The target is a histidine triad nucleotide-binding protein from Bacillota, a member of a family named for its conserved histidine motif. Its sequence, which may be one domain of the protein, is: MDCLFCKIVAGEIPSKIVYEDDLILGFQDISPVAPFHTLFITKAHYANINELSHQPEELAALFAAIRKYTLHEGLADDGFRVVSNTGLRAQQSVNHVHIHVIGGRDLQWPPG

The binder is an antibody Fv, a heavy and a light variable domain. The starting design, heavy chain then light, is: VH: DVQLKQSGPGLVQPSQSLSITCTVSGFSLTDYAMHWVRQSPGKGLEWLGVIWYNGKETYNAAFISRLTISKDNSKSQVFFKMNSLQANDTGIYYCGRLPWASGEHYWGQGTSVTVSS VL: DIQMTQTTSSLSASLGDRVTISCRASQDILNDLNWYQQKPDGTVKLLIYYAKFLQSGVPSRFSGSGSGTDYSLTISNLEQEDIATYFCQQDLTYPFTFGGGTKLEIK

Residues are numbered sequentially along each chain shown; H: and L: mark the binder's chains, and target residues carry no prefix. Everything said here about structure and binding is inferred by computation, not observed in an experiment.

The starting design sits over the target helix that runs through R67, K68, L71, H72 and E73. The light chain covers its basic end: L:D32 pairs with R67 and K68, L:D91 hydrogen-bonds to H72, and L:Y94 and L:F96 lie against L71 and H72. Nearby, L:K52 pairs with D22. The heavy chain takes the other side. In CDR-H2, H:W52 covers E73 and G74, while H:Y53 and H:N54 both hydrogen-bond to D78. In CDR-H3, H:W100 rests on Y19, K68 and H72.

Each round edits the best design so far, called the parent.

## Round 1

The edits are L:D32->E in CDR-L1 and L:F96->R in CDR-L3. In the parent, D32 forms salt bridges with R67 and K68, and F96 lies against H72.

Curator note — with L:D32->E and L:F96->R in place, the binder plausibly binds the target much worse. The parent stays. The model offers no trustworthy placement for the variant, so its contacts can't be read. One possible reason is that R96 brings positive charge towards an already basic patch.

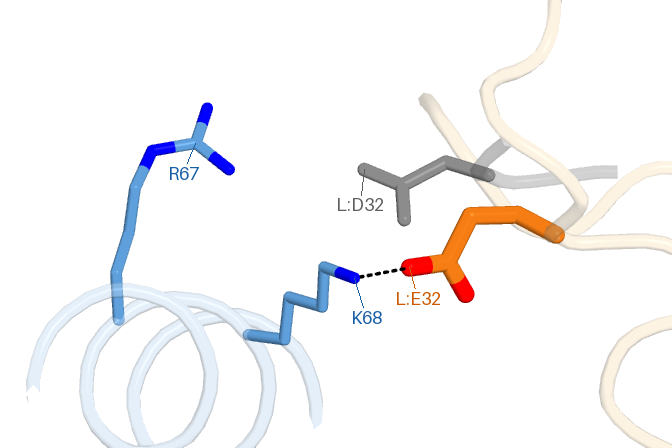
L:D32->E near target residues R67 and K68, with the old side chain gray, the new one orange and the target blue. Dashes in these pictures mark polar contacts in a single prediction; the text goes by what most predictions agree on, which may be fewer bonds.

## Round 2

The edits are H:Y53->R in CDR-H2 and H:W100->V in CDR-H3. Y53 touches F36, L75, D78 and G104 and hydrogen-bonds to D78; W100 covers Y19, K68 and H72.

annotation // H:Y53->R with H:W100->V // probably a better binder, by prediction. This becomes the parent. R53 forms a salt bridge with E73 and still touches F36, though it sits near the like-charged K16. V100 keeps all three of W100's contacts despite its smaller size. L:F96 now reaches L71 too, while H:N54 loses its bond to D78. The new charge pair is a plausible source of the gain, but the edits are not separated.

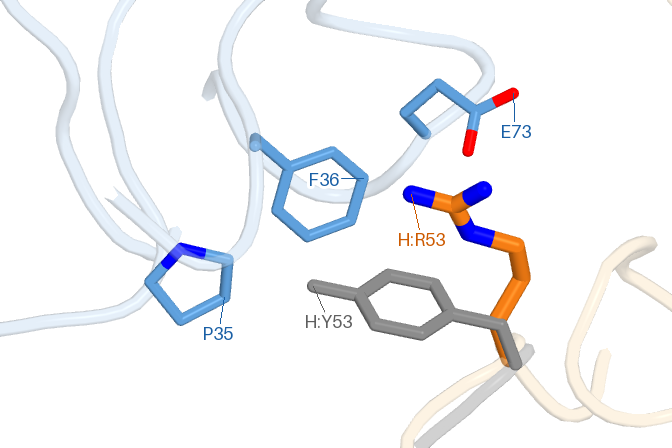
H:Y53->R near P35, F36 and E73, with the old binder laid onto the new pose.

## Round 3

The edits are L:Y50->E in CDR-L2 and L:D91->Y in CDR-L3. Y50 lies on K68; D91 hydrogen-bonds to H72 and packs against it.

If L:Y50->E and L:D91->Y are made, binding to the target is likely to be far poorer. The parent stays. No reliable pose emerges, so the contacts don't explain the result. Tyrosine does remove the negative charge at 91, which may matter beside H72 and K68.

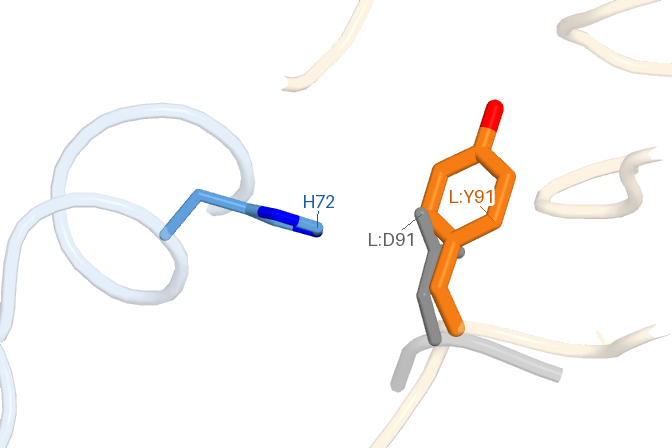
L:D91->Y beside target residue H72.

## Round 4

The edits are L:D32->G and L:D91->H. D32 forms a salt bridge with R67 and touches K68; D91 holds H72 as before.

Curator note — with L:D32->G and L:D91->H in place, the binder plausibly binds the target much worse. The parent is kept. The variant's pose is again uncertain. Both edits remove acidic side chains facing a basic stretch of helix, a likely cost, though the pair can't say which loss matters more.

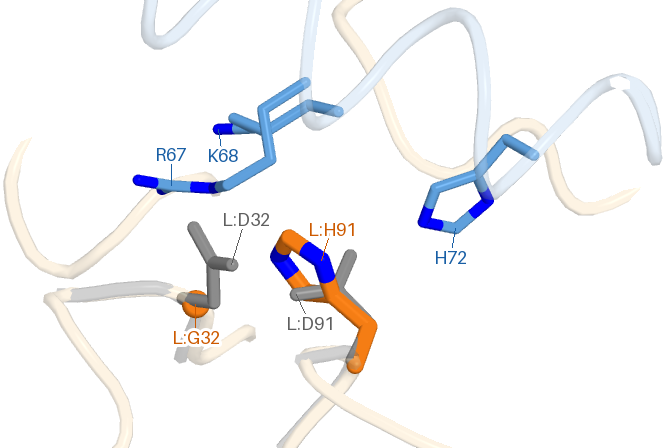
L:D32->G and L:D91->H near R67, K68 and H72, with the variant laid onto the earlier design's pose.

## Round 5

The edits are L:Y50->E and L:F96->W. Y50 lies on K68, and F96 fits against L71 and H72.

annotation // L:Y50->E with L:F96->W // probably a worse binder, by prediction. The parent stays. This time the pose is readable. E50 gains a salt bridge with K68 and a hydrogen bond to Y19, but it also sits near the acidic D21. W96 keeps H72 and loses L71, and L:Y94 drops its hydrogen bond to the L71 backbone. The lost contacts around L71 may outweigh the new polar ones.

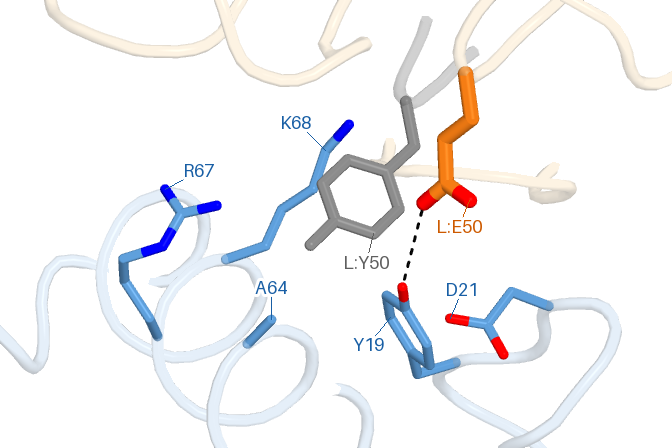
L:Y50->E among target residues Y19, D21, A64, R67 and K68.

## Round 6

The edits are L:Y50->A and L:F96->Y, at the same two positions, where the parent's side chains cover K68 and the L71–H72 pair.

If L:Y50->A and L:F96->Y are made, binding to the target is likely to be poorer. The parent remains. A50 is left with only a marginal contact to K68, and Y96 touches H72 but no longer L71. Lost contact area is the likely reason: alanine is too small to replace tyrosine's ring.

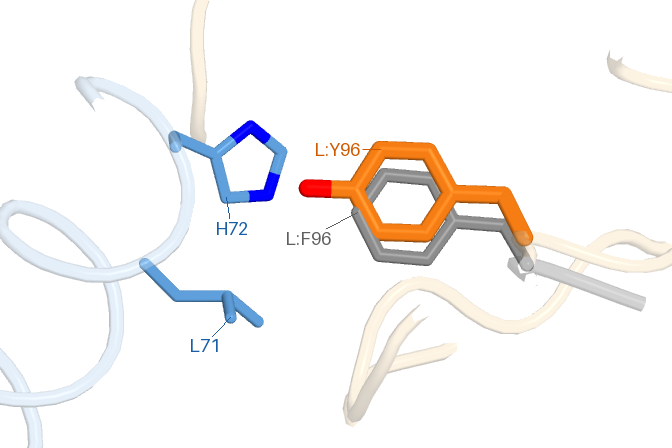
L:F96->Y beside target residues L71 and H72.

## Round 7

The edits are L:L30->S in CDR-L1 and L:F96->L. L30 only grazes R67; F96 lies on L71 and H72.

Curator note — with L:L30->S and L:F96->L in place, the binder plausibly binds the target much worse. The parent stays. There is no dependable pose to inspect. Since L30 contributes little direct contact, the loss of the aromatic ring at 96 is the more natural suspect, but the round doesn't isolate it.

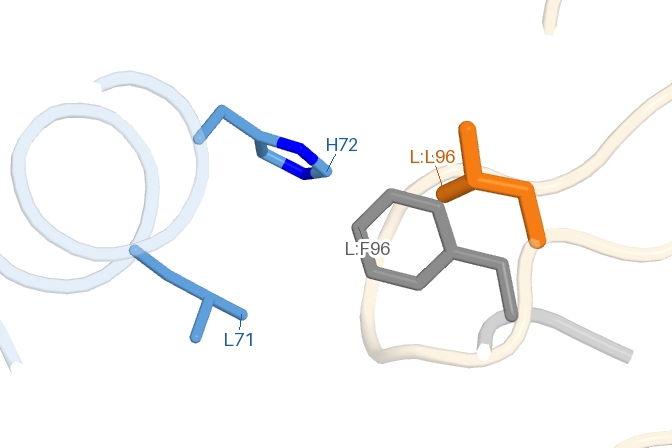
L:F96->L beside target residues L71 and H72.

## Round 8

The edits are H:S102->H in CDR-H3 and L:F96->N. S102 hydrogen-bonds to the backbone of E20 through its side chain, and its own backbone bonds there too. F96 keeps its place on L71 and H72.

annotation // H:S102->H with L:F96->N // probably a far worse binder, by prediction. The parent stays. The variant's placement is unclear. Histidine is much bulkier than serine, and asparagine is polar where phenylalanine met L71; either could hurt.

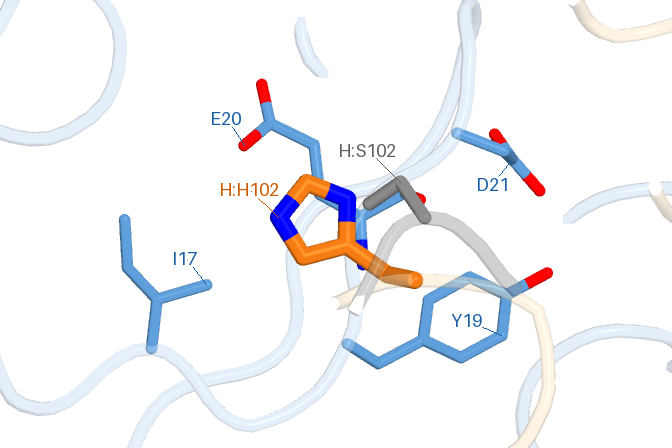
H:S102->H near I17, Y19, E20 and D21, with the variant laid onto the earlier design's pose.

## Round 9

Four light-chain edits come together: L:D32->E, L:Y50->F, L:Y94->H and L:F96->R. D32 pairs with R67, Y50 lies on K68, Y94 hydrogen-bonds to the L71 backbone, and F96 covers L71 and H72.

If these four edits are made, binding to the target is likely to be far poorer. The parent stays. With no confident placement and four changes at once, the contacts can't assign blame. Arginine at 96 again puts positive charge near R67 and K68, a plausible contributor.

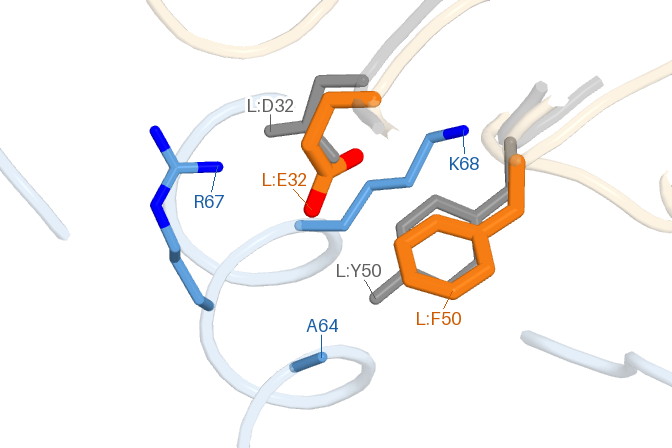
L:D32->E and L:Y50->F near target residues A64, R67 and K68.

## Round 10

The edits are H:W52->H in CDR-H2 and H:L98->H in CDR-H3. W52 covers H72, E73 and G74; L98 only brushes H72.

Curator note — with H:W52->H and H:L98->H in place, the binder plausibly binds the target worse. The parent stays. H52 hydrogen-bonds to the H72 backbone and still touches E73 and G74, while H98 makes no lasting contact. H:N54 picks up F36. The smaller, more polar ring at 52 probably covers the helix less well.

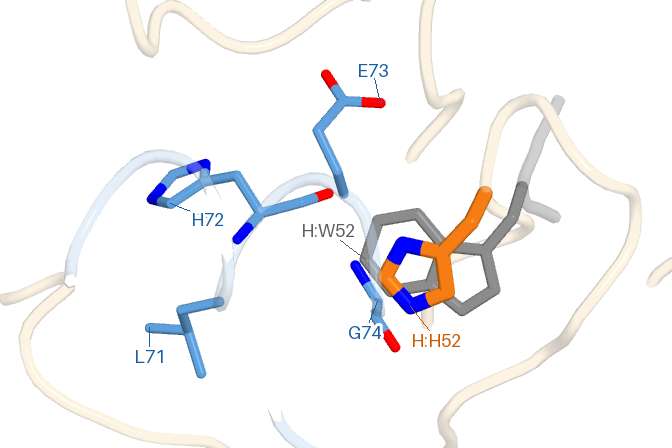
H:W52->H near target residues L71, H72, E73 and G74.

## Round 11

The edits are H:A101->M in CDR-H3 and L:D91->W. A101 touches Y19; D91 hydrogen-bonds to H72.

annotation // H:A101->M with L:D91->W // probably a worse binder, by prediction. The parent stays, even though contacts are gained: M101 adds E20, H:T58 and L:Y94 each hydrogen-bond to D77, and the backbone of L:L92 bonds to R67. W91 still meets H72, but its hydrogen bond now comes from its backbone. The missing acidic group at 91 may explain the result; the contact list alone does not.

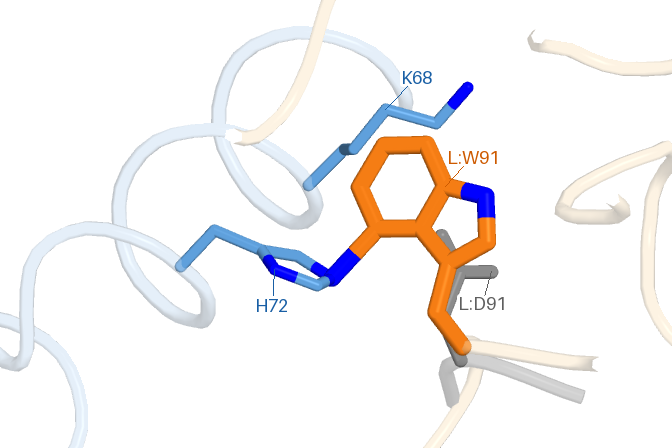
L:D91->W near target residues K68 and H72.

## Round 12

The edits are H:R53->L and L:Y50->S. R53, carried forward from Round 2, pairs with E73 and touches F36; Y50 lies on K68.

If H:R53->L and L:Y50->S are made, binding to the target is likely to be far poorer. The parent stays. The model settles on no reliable pose. Leucine can't form a salt bridge with E73, which is a reasonable explanation, though serine also gives up tyrosine's bulk.

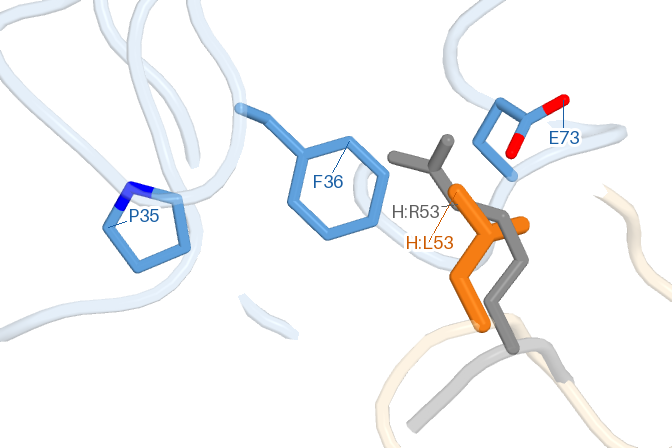
H:R53->L near target residues P35, F36 and E73.

## Round 13

Four light-chain edits arrive together: L:Y50->I, L:F53->L, L:D91->E and L:L92->S. Y50 touches K68, F53 touches D22, D91 holds H72, and L92 merely grazes L71.

Curator note — with these four edits in place, the binder plausibly binds the target much worse. The parent stays. No pose can be trusted, and nothing separates the four. Glutamate keeps the charge at 91, so charge loss there can't be the cause this time.

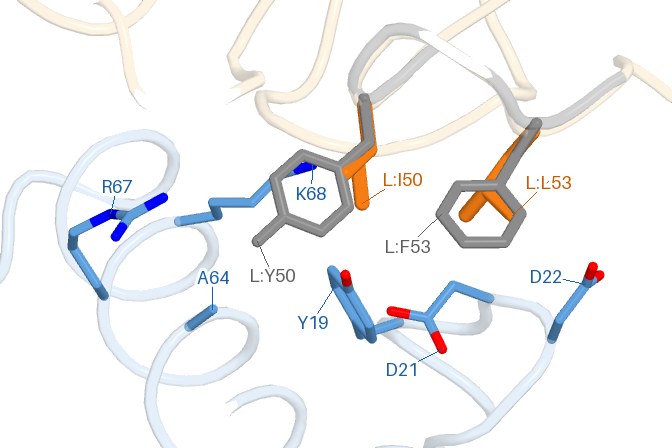
L:Y50->I and L:F53->L near Y19, D21, D22, A64, R67 and K68, with the variant laid onto the earlier design's pose.

## Round 14

The edits are H:R53->N and L:D32->Y. R53 pairs with E73, and D32 pairs with R67.

annotation // H:R53->N with L:D32->Y // probably a far worse binder, by prediction. The parent stays. The pose is again unresolved. Each edit removes a charge that has an opposite partner on the target, so lost salt bridges are a sensible guess.

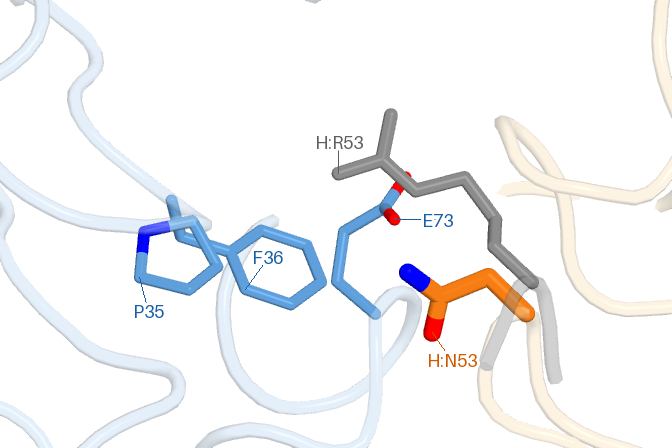
H:R53->N near P35, F36 and E73, with the variant laid onto the earlier design's pose.

## Round 15

The edits are H:W52->F, H:L98->D, L:F53->K and L:L92->Y. W52 covers H72, E73 and G74; L98 and L92 make only marginal contact, with H72 and L71; F53 touches D22.

If these four edits are made, binding to the target is likely to be better. This becomes the parent. F52 keeps all of W52's contacts. D98 hydrogen-bonds to H72, K53 forms a salt bridge with D22, and Y92 packs against R67, with a hydrogen bond from its backbone. H:A101 shifts from Y19 to V18. The added polar and charged partners probably help, but credit can't be divided.

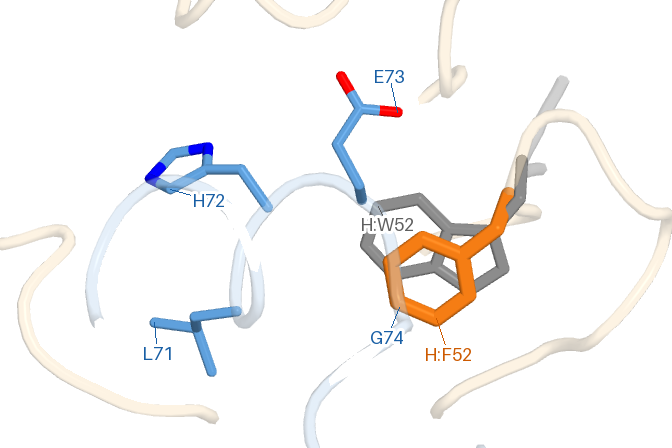
H:W52->F near target residues L71, H72, E73 and G74.

## Round 16

The edits are L:D91->S and L:Y94->H. In the new parent, D91 forms a salt bridge with K68 as well as its hydrogen bond to H72; Y94 hydrogen-bonds to the L71 backbone.

Curator note — with L:D91->S and L:Y94->H in place, the binder plausibly binds the target worse. The parent stays. S91 barely reaches L71 and H72, and H94 touches L71 without the hydrogen bond. H:T58 gains one to D77. Losing the charge pair with K68 is a likely part of the cost.

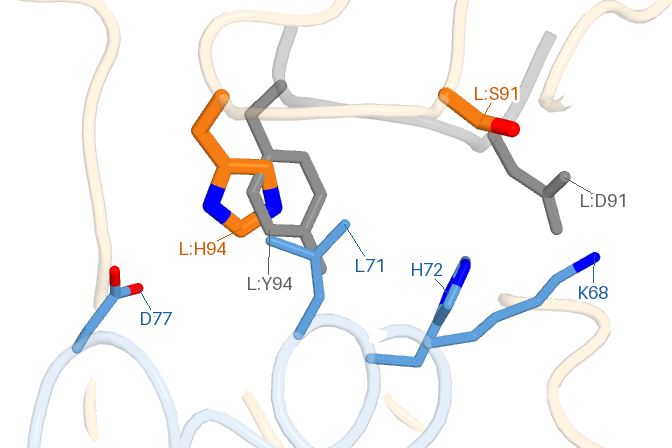
L:D91->S and L:Y94->H near target residues K68, L71, H72 and D77.

## Round 17

The edits are H:N54->L and L:D32->N. N54 has no steady contact in this parent, and D32 now only skims R67 and K68.

annotation // H:N54->L with L:D32->N // probably a better binder, by prediction. It becomes the parent. L54 settles against P35, F36 and G104, while N32 just grazes K68 and H:A101 loses V18. The new nonpolar contact is the likeliest benefit, though the edits were made together.

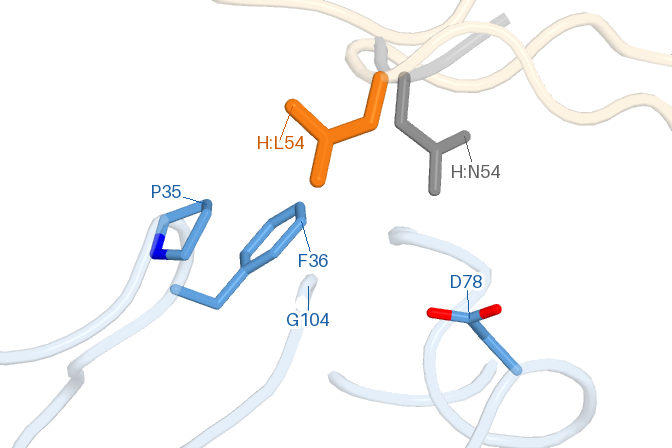
H:N54->L near target residues P35, F36, D78 and G104.

## The overall best

The Round 17 design is the overall best, predicted to bind far better than the start: VH: DVQLKQSGPGLVQPSQSLSITCTVSGFSLTDYAMHWVRQSPGKGLEWLGVIFRLGKETYNAAFISRLTISKDNSKSQVFFKMNSLQANDTGIYYCGRDPVASGEHYWGQGTSVTVSS VL: DIQMTQTTSSLSASLGDRVTISCRASQDILNNLNWYQQKPDGTVKLLIYYAKKLQSGVPSRFSGSGSGTDYSLTISNLEQEDIATYFCQQDYTYPFTFGGGTKLEIK

It carries H:W52->F, H:Y53->R, H:N54->L, H:L98->D, H:W100->V, L:D32->N, L:F53->K and L:L92->Y. Its modelled interface also includes salt bridges from H:D31 to K16 and from H:K56 to D78.

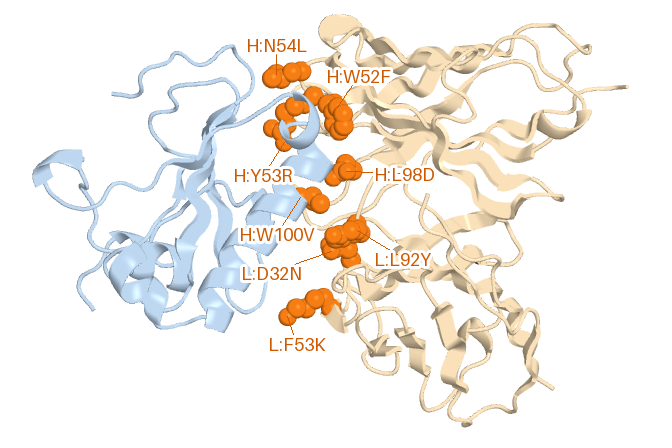
The whole final complex, target pale blue and binder pale orange, with side chains that differ from the start as orange spheres.

## What this target wants from a binder

The predictions favor matching charge along the helix and its edges. Arginine at H:53 suits E73; replacing it with leucine or asparagine goes with large predicted losses, each alongside another edit. Lysine at L:53 suits D22, and aspartate at H:98 suits H72, though both arrived in a group of four.

Aspartate at L:91 looks worth keeping beside K68 and H72: tyrosine, histidine, tryptophan, glutamate and serine all accompany losses. Charge at L:32 is less clear. Several replacements there fared badly in company, yet asparagine belongs to the best design.

Nonpolar and aromatic side chains fill the rest. An aromatic at H:52 covers H72, E73 and G74, with phenylalanine serving well and histidine less so. Leucine at H:54 suits P35 and F36. Phenylalanine at L:96 fits L71 and H72 better than any substitute tried, and arginine there is best avoided near R67 and K68. Tyrosine at L:50 and L:94 also outlasts every replacement, though always in mixed rounds.

The broad caution is to avoid trading a well-placed side chain for new contacts elsewhere: Rounds 5 and 11 both gain hydrogen bonds and are still predicted to bind worse.